# Designing a nanobody against an acylphosphatase

The target is an acylphosphatase from the unclassified Parcubacteria group.

Target sequence: MAYEIRITVYGRVQGVFYRSWIKERADALGLTGYVRNDPDGSVTILAQGPEDAIEKFLRAAERGSRFSRVERIVHETIPIEKSTYADFRTL

Starting nanobody, numbered sequentially along the chain: QVQLQESGGGLVQAGGSLRLSCAASGRTFSIEDMGWFRQAPGKEREFVAAIDWSTGRANYADSVKGRFTISRDNAKNTVYLQMNSLKPEDTAVYYCAAVAYESTSSIKHYWGQGTQVTVSS

A model of the two together, with the target as the first chain:
């Protein structure tokens, strides 16, 4: 069973190496998708994979990188039939 | 391989100013973020300021807000840190840092060698 999570992260999360840290975590967990800086200063993440990997990934996103400060996180997870991304990218 | 070269450090009296520069060089690469960190003797390396390369959005540590300004020159792949109203507590080795894609689309973290800033009372 595969799942897709969409996460929006608010706080000091741009310009603090957050996207590269997110990509490193996603690659380590075998997740596919992307992470992107948004114009309002937030970060959007879309990740696809097994439920246990997504759960671990969400905890990492909440904790943040060493130099980030995550102030608020909004997320939604849905079941999916198959992955629609081949890798995990920063955008 | 990307290399970072800092310049502009030195000795300055409290209340004074310094401007640090850091140029990124190497074969084909695209910068995501660049910024500055510092490490005082006996302390952990701490965040000072960083700038998102595409948007120019800057972030600062609370201890330097209002006194330090980070800026960039996209054409020169260079980030600057203008440090005003310097205090003895700002004494540290200042490190330039960057996150960049190389031609292989691998994302990598880079650190400079550091430049000493000493603020005397």
């Amino acid at each position: 069973m595969a799942y897709e999570i969409r996460i929006t992260v608010y706080g000091r999360v741009q310009g603090v190496f957050y996207r590269s840290w997110i990509k490193e975590r996603a690659d380590a967990l075998g997740l596919t998708g992307y992470v992107r800086n948004d114009p309002d200063g937030s970060v959007t993440i879309l990740a696809q994979g097994p439920e246990d990997a997504i759960e671990k990934f969400l905890r990492a996103a909440e904790r943040g990188s060493r130099f980030s400060r995550v102030e608020r996180i909004v997320h939604e997870t849905i079941p999916i039939e198959k992955s629609t991304y081949a890798d995990f990218r920063t955008l | 391989q990307v290399q970072l070269q800092e310049s502009g450090g030195g000795l300055v009296q409290a209340g004074g100013s310094l401007r640090l520069s850091c140029a990124a060089s190497g074969r084909t690469f695209s910068i995501e973020d660049m910024g500055w960190f510092r490490q005082a003797p006996g302390k952990e390396r701490e965040f000072v300021a960083a700038i998102d390369w595409s948007t120019g959005r800057a972030n600062y540590a609370d201890s330097v807000k209002g006194r330090f300004t980070i800026s960039r020159d996209n054409a020169k792949n260079t980030v600057y840190l203008q440090m005003n109203s310097l205090k003895p507590e700002d004494t540290a080795v200042y490190y330039c840092a960057a996150v960049a894609y190389e031609s292989t689309s691998s994302i990598k973290h880079y650190w400079g060698q550091g430049t000493q800033v000493t603020v005397s009372s």

All structures and effects on binding described here are computed predictions, not measurements.

## Step 1: N59I

Binder Asn59, in CDR2, rests against target Arg12 and hydrogen-bonds to the backbone of Gln14. Substituting isoleucine is expected to hurt, and the starting design remains the current lead. The variant cannot be placed reliably on the target, perhaps because isoleucine has no amide to make that bond.

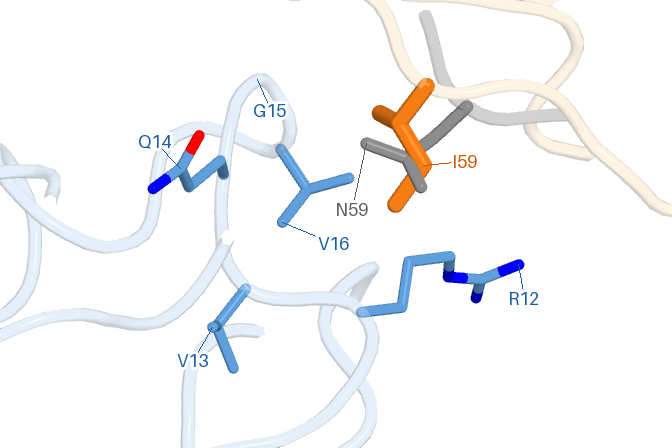
N59I beside target Arg12, Gln14 and Val16, with the old side chain gray, the new one orange and the target blue. Throughout, dashed lines are the polar contacts of just the one model drawn; the discussion ignores those that don't recur across predictions.

## Step 2: D33A, R57G, I107L

Binder Asp33 (CDR1) touches target Gly15 and Phe17 and forms a salt bridge with Arg19. The binder's Arg57 (CDR2) hydrogen-bonds to Gln14 and the Pro39 backbone, while its Ile107 (CDR3) lies against Ser20 and Lys23. The variant scores below the current lead and is dropped. Its binding mode is uncertain; losing polar side chains may matter, but no single substitution can be blamed.

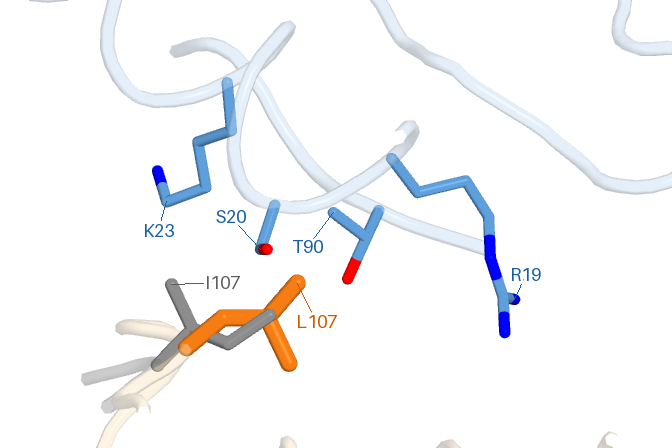
I107L, overlaid on the earlier design's pose, near target Ser20 and Lys23.

## Step 3: A97R, I107L

In CDR3, Ala97 touches target Phe17, and Ile107 meets helix residues Ser20 and Lys23. This pair is predicted to boost binding and is kept. Both new residues retain those partners, while neighboring contacts shift: binder Ala50, for example, trades Gly15 for Phe17. The longer arginine may cover the aromatic ring better, though leucine could equally be responsible.

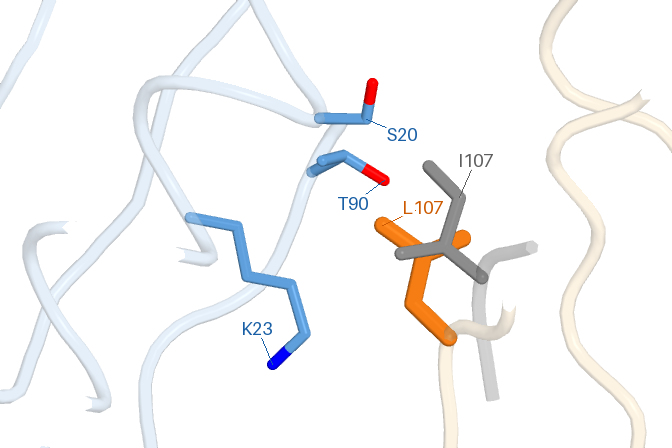
I107L with target Ser20, Lys23 and Thr90.

## Step 4: S105V, H109F

Also in CDR3, Ser105 grazes target Asp87, and His109 hydrogen-bonds to Glu24. The modelled interface deteriorates, so neither substitution is retained. No dependable complex emerges, but plausibly these polar target residues are poor partners for hydrophobic side chains.

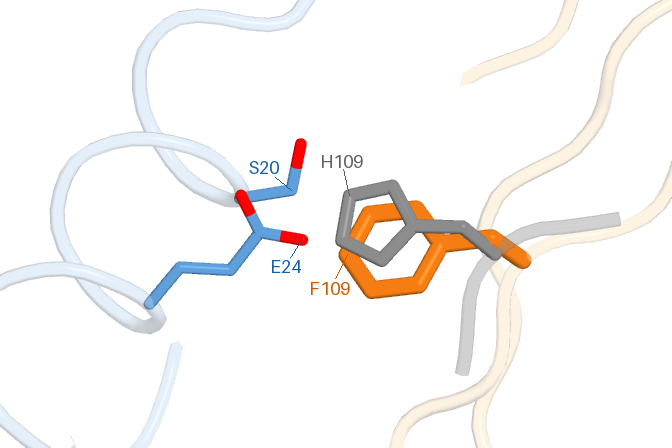
H109F beside target Ser20 and Glu24.

## Step 5: T55N

Thr55, in CDR2, has no lasting contact with the target. With asparagine, the nanobody is predicted to bind more tightly and becomes the current lead. Asn55 hydrogen-bonds to target Gln14, probably because its amide reaches farther than threonine's hydroxyl. Meanwhile, binder Glu32 loses its salt bridge with Arg19 but stays against it.

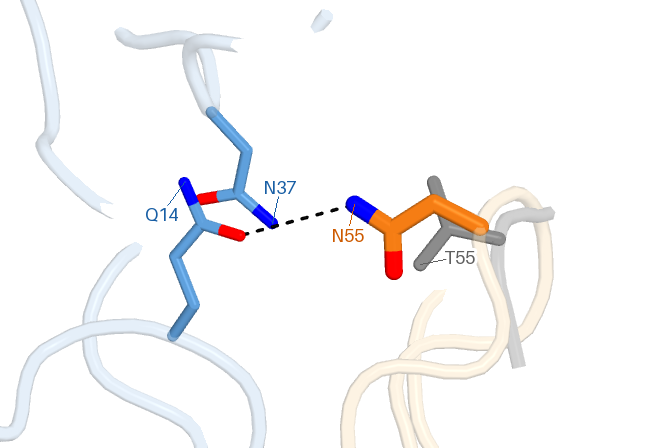
T55N near target Gln14 and Asn37.

## Step 6: E32L, S54D, T104P

Glu32 (CDR1) touches target Arg19 and hydrogen-bonds to Thr90; Ser54 (CDR2) and Thr104 (CDR3) have no consistent partners. The modelled interface improves, and all three substitutions carry forward.

Leu32 nestles against Arg19, Ser20 and Thr90, its backbone hydrogen-bonding to Arg19. Asp54 forms a salt bridge with the same arginine, while Pro104 makes no stable contact. The combination may suit arginine's dual character, a hydrocarbon stem with a charged tip.

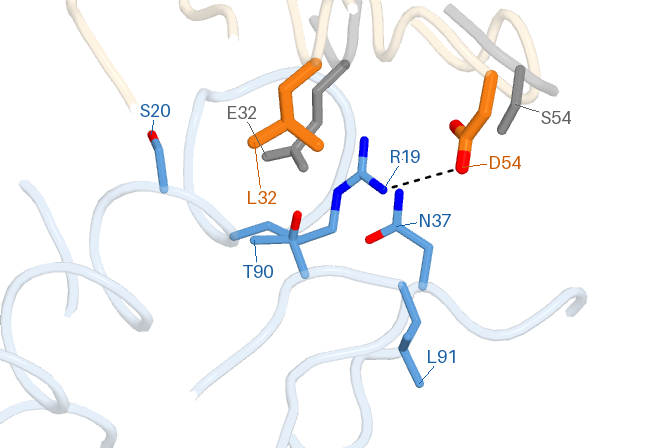
E32L and S54D around target Arg19, Ser20 and Thr90.

## Step 7: T28N, R57S

Thr28 (CDR1) does not engage the target, whereas Arg57 reaches target Gln14, Pro39 and Gly41. The variant scores above the current lead and replaces it. Asn28 also lacks a partner, and Ser57 keeps only the Gln14 interaction, hydrogen bond included. The longer reach seems dispensable, but the contacts do not explain the gain.

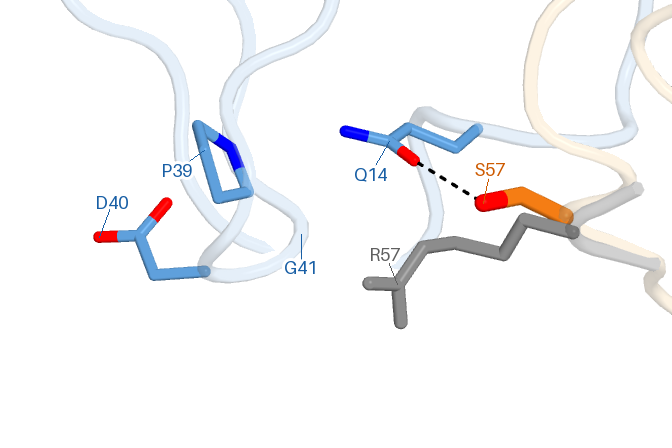
R57S with target Gln14, Pro39 and Gly41.

## Step 8: D54L, R97Y

Binder Asp54 pairs with target Arg19, and binder Arg97 lies against Phe17. These substitutions are predicted to diminish binding and are discarded. Tyr97 still meets Phe17, but Leu54 only brushes Leu91, and binder Asn55 loses its bond to Gln14. The missing salt bridge is a likely cause, although tyrosine may contribute.

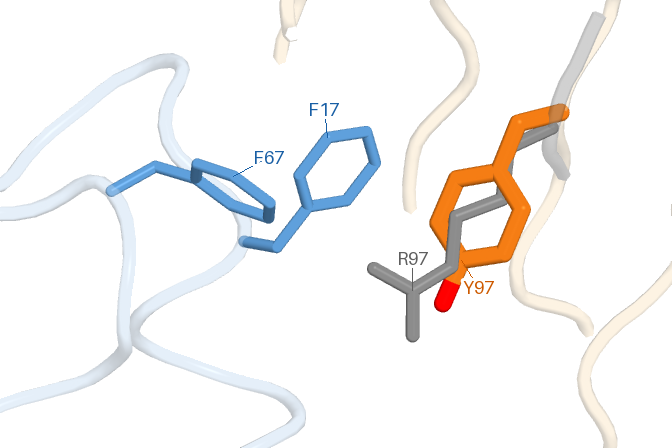
R97Y beside target Phe17 and Phe67.

## Step 9: D33S, V99A, Y101N

Asp33 contacts target Phe17 and Arg19. In CDR3, Val99 also touches Phe17, while Tyr101 meets Lys23 and hydrogen-bonds to Thr90. The trio is expected to help and joins the current lead.

Ser33 and Ala99 remain against Phe17, and Asn101 still bonds to Thr90. Position 33 loses its salt bridge, but binder Asp52 gains one with Arg19, and binder Asp54 adds a hydrogen bond to Asn37. Smaller side chains may let the loops settle more favorably around Phe17 and Arg19.

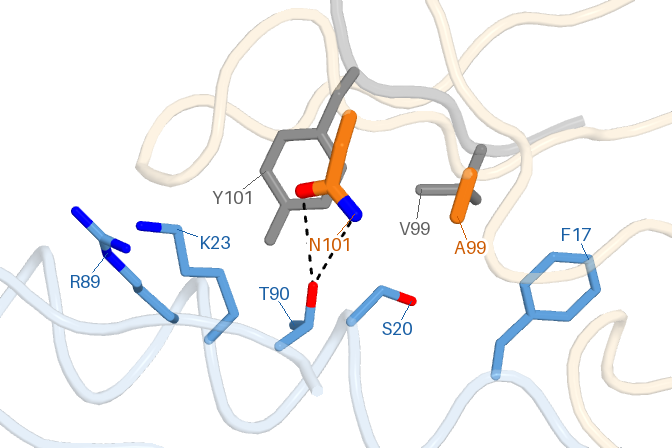
Y101N and V99A near target Phe17, Lys23 and Thr90.

## Step 10: D52G, S57G, L107I

Asp52 (CDR2) links target Arg19, Asn37 and the Gly15 backbone. The binder's Ser57 bonds to Gln14, and its Leu107 touches Ser20, Lys23 and Thr90. The variant scores far below the current lead and is set aside. Its placement is unreliable; the glycines remove polar anchors and may also loosen CDR2.

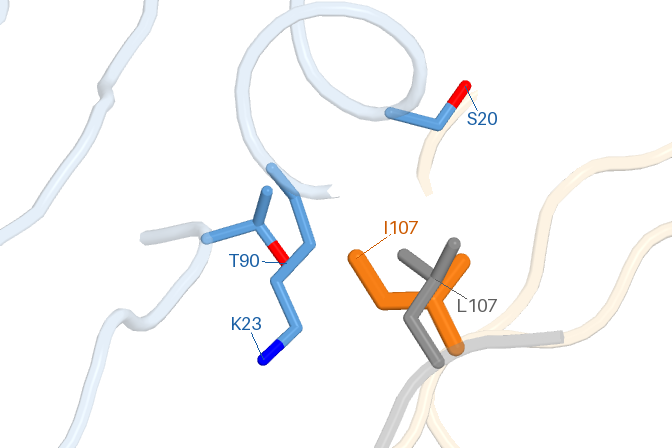
L107I with target Ser20, Lys23 and Thr90.

## Step 11: S105T

Ser105 touches target Asp87 and hydrogen-bonds through its backbone to Lys23. Predicted binding is essentially unchanged, so serine stays. Threonine preserves both contacts, as might be expected when the bond uses the main chain and the side chain remains small and polar.

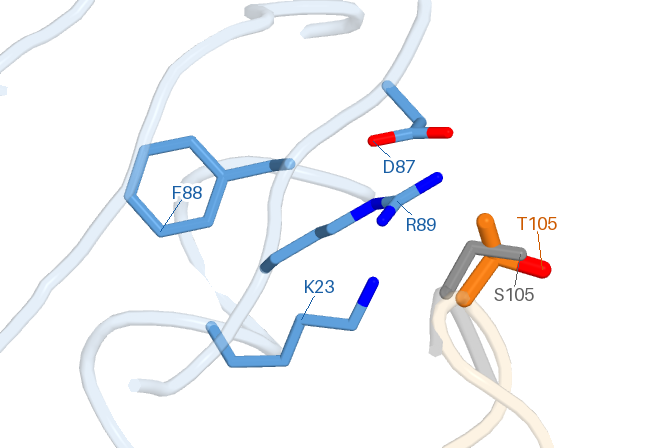
S105T beside target Lys23 and Asp87.

## Step 12: L32G, N55D

Leu32 covers target Arg19, Ser20 and Thr90, and binder Asn55 bonds to Gln14. The variant is predicted to bind much more weakly and is not kept. Gly32 loses its hold on the target, and Asp55 switches to Asn37. The binder's Asp54 and Asn101 lose their bonds to Asn37 and Thr90, respectively. Both lost packing and adjacent negative charges could be responsible.

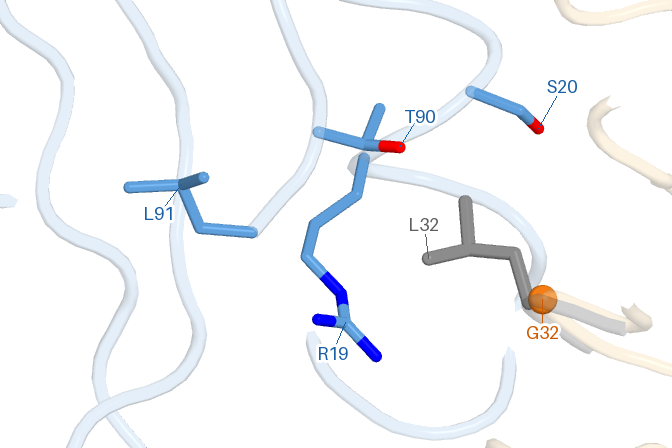
L32G near target Arg19, Ser20 and Thr90.

## Step 13: G35N, S57W, A58D

Gly35 (CDR1) and Ala58 (CDR2) lightly contact target Phe17 and Gly15, respectively, while Ser57 bonds to Gln14. The modelled interface deteriorates sharply, and the current lead stands. Without a trustworthy structure, crowding of this target loop by the larger residues is only a possibility.

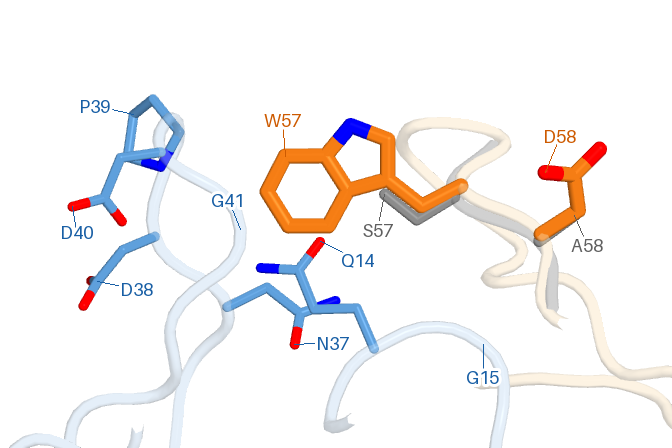
S57W and A58D, overlaid on the earlier design's pose, near target Gln14, Gly15 and Pro39.

## Step 14: S33D, H109F

Ser33 sits against target Phe17, and His109 hydrogen-bonds to Ser20 and Glu24. The pair is expected to hurt considerably and is rejected. Asp33 regains its salt bridge with Arg19, but binder Asp52 loses its own, suggesting that the acids compete. Phe109 touches Ser20 but cannot make histidine's hydrogen bonds, a loss that may also underlie step 4.

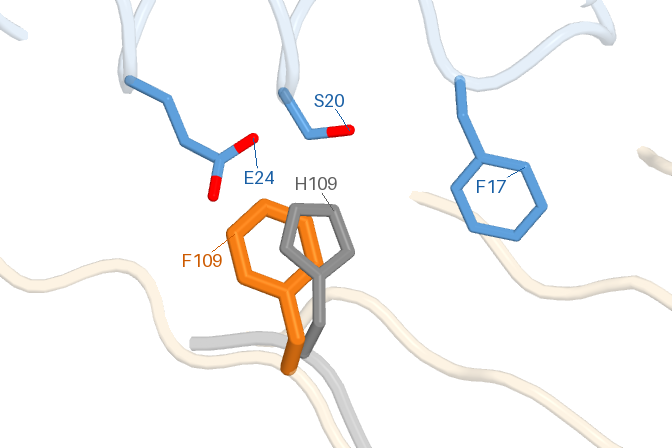
H109F with target Phe17, Ser20 and Glu24.

## Step 15: S57L, R97I, A99N

Binder Ser57 bonds to target Gln14, while the binder's Arg97 and Ala99 both meet Phe17. These substitutions are predicted to diminish binding greatly and go no further. The complex is too uncertain to read, though leucine cannot bond to Gln14 as serine does, and the other changes may disturb the fit around Phe17.

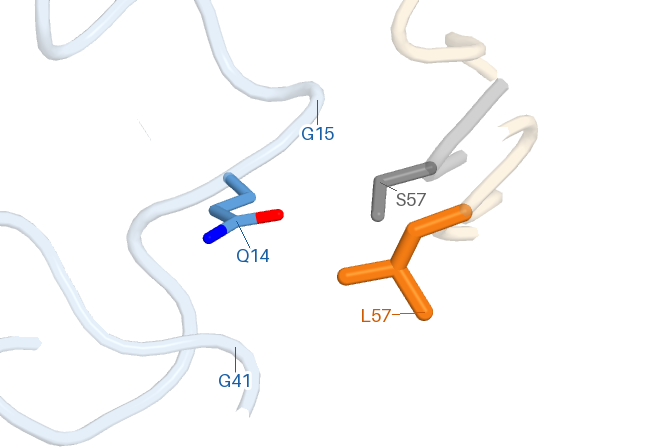
S57L beside target Gln14, Gly15 and Gly41.

## Step 16: D54T, A99V

Asp54 engages target Arg19 and Asn37, and Ala99 touches Phe17. The variant scores far below the current lead, which is retained. Thr54 has no persistent partner. Val99 still meets Phe17, but binder His109 leaves Ser20 and binder Phe47 leaves Val16. As in step 8, losing the acid probably matters, though valine's bulk may add to the cost.

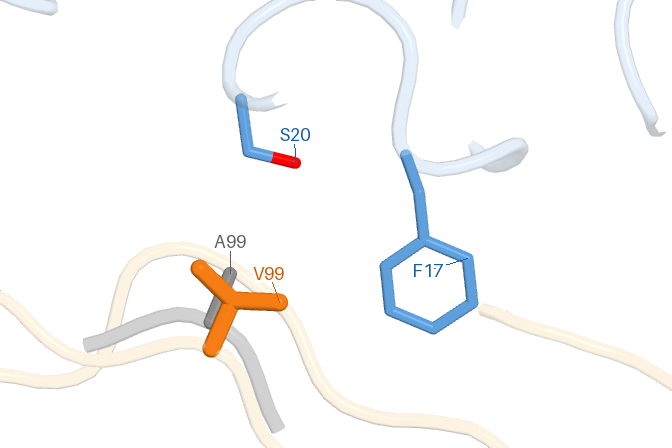
A99V near target Phe17 and Ser20.

## What the predictions favor

The best design comes from step 9 and combines the substitutions of steps 3, 5, 6, 7 and 9. It is predicted to bind much more tightly than the starting nanobody, with a confidently modelled interface.

Final sequence: QVQLQESGGGLVQAGGSLRLSCAASGRNFSILSMGWFRQAPGKEREFVAAIDWDNGSANYADSVKGRFTISRDNAKNTVYLQMNSLKPEDTAVYYCRAAANESPSSLKHYWGQGTQVTVSS

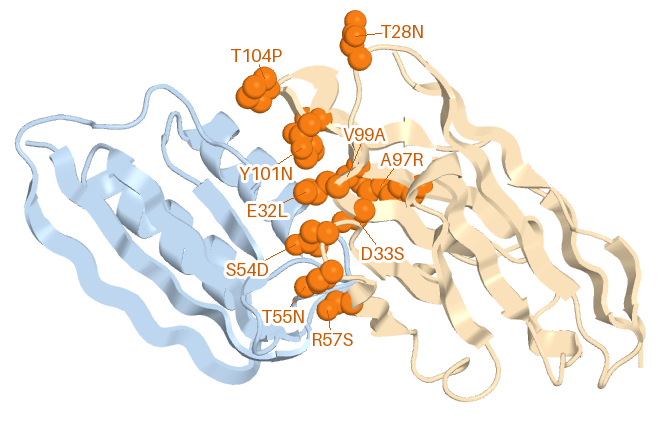
The final complex, with the target pale blue, the binder pale orange and side chains that differ from the start as orange spheres.

The target's Val16, Phe17 and Phe67 offer a hydrophobic patch for the binder's framework residues Phe37 and Phe47. Around Phe17, the predictions favor small binder residues at 33, 35, 50 and 99, together with Arg97. Target Arg19 is best served by aspartates at binder positions 52 and 54, which also bond to Asn37, and by leucine at 32.

The remaining surface mostly calls for hydrogen bonds: binder Asn55, Ser57 and Asn59 to target Gln14, binder Asn101 to Thr90, and binder His109 to Ser20 and Glu24. The binder's Leu107 adds packing against the helix, and position 105 accepts serine or threonine.

The predictions disfavor designs with glycine at 32, 52 or 57, extra acids at 33 or 55, or hydrophobic replacements at 54, 57, 59 or 109. Only the benefit of T55N, the cost of N59I and the neutrality of S105T are seen in isolation; the other preferences are inferred from combined substitutions.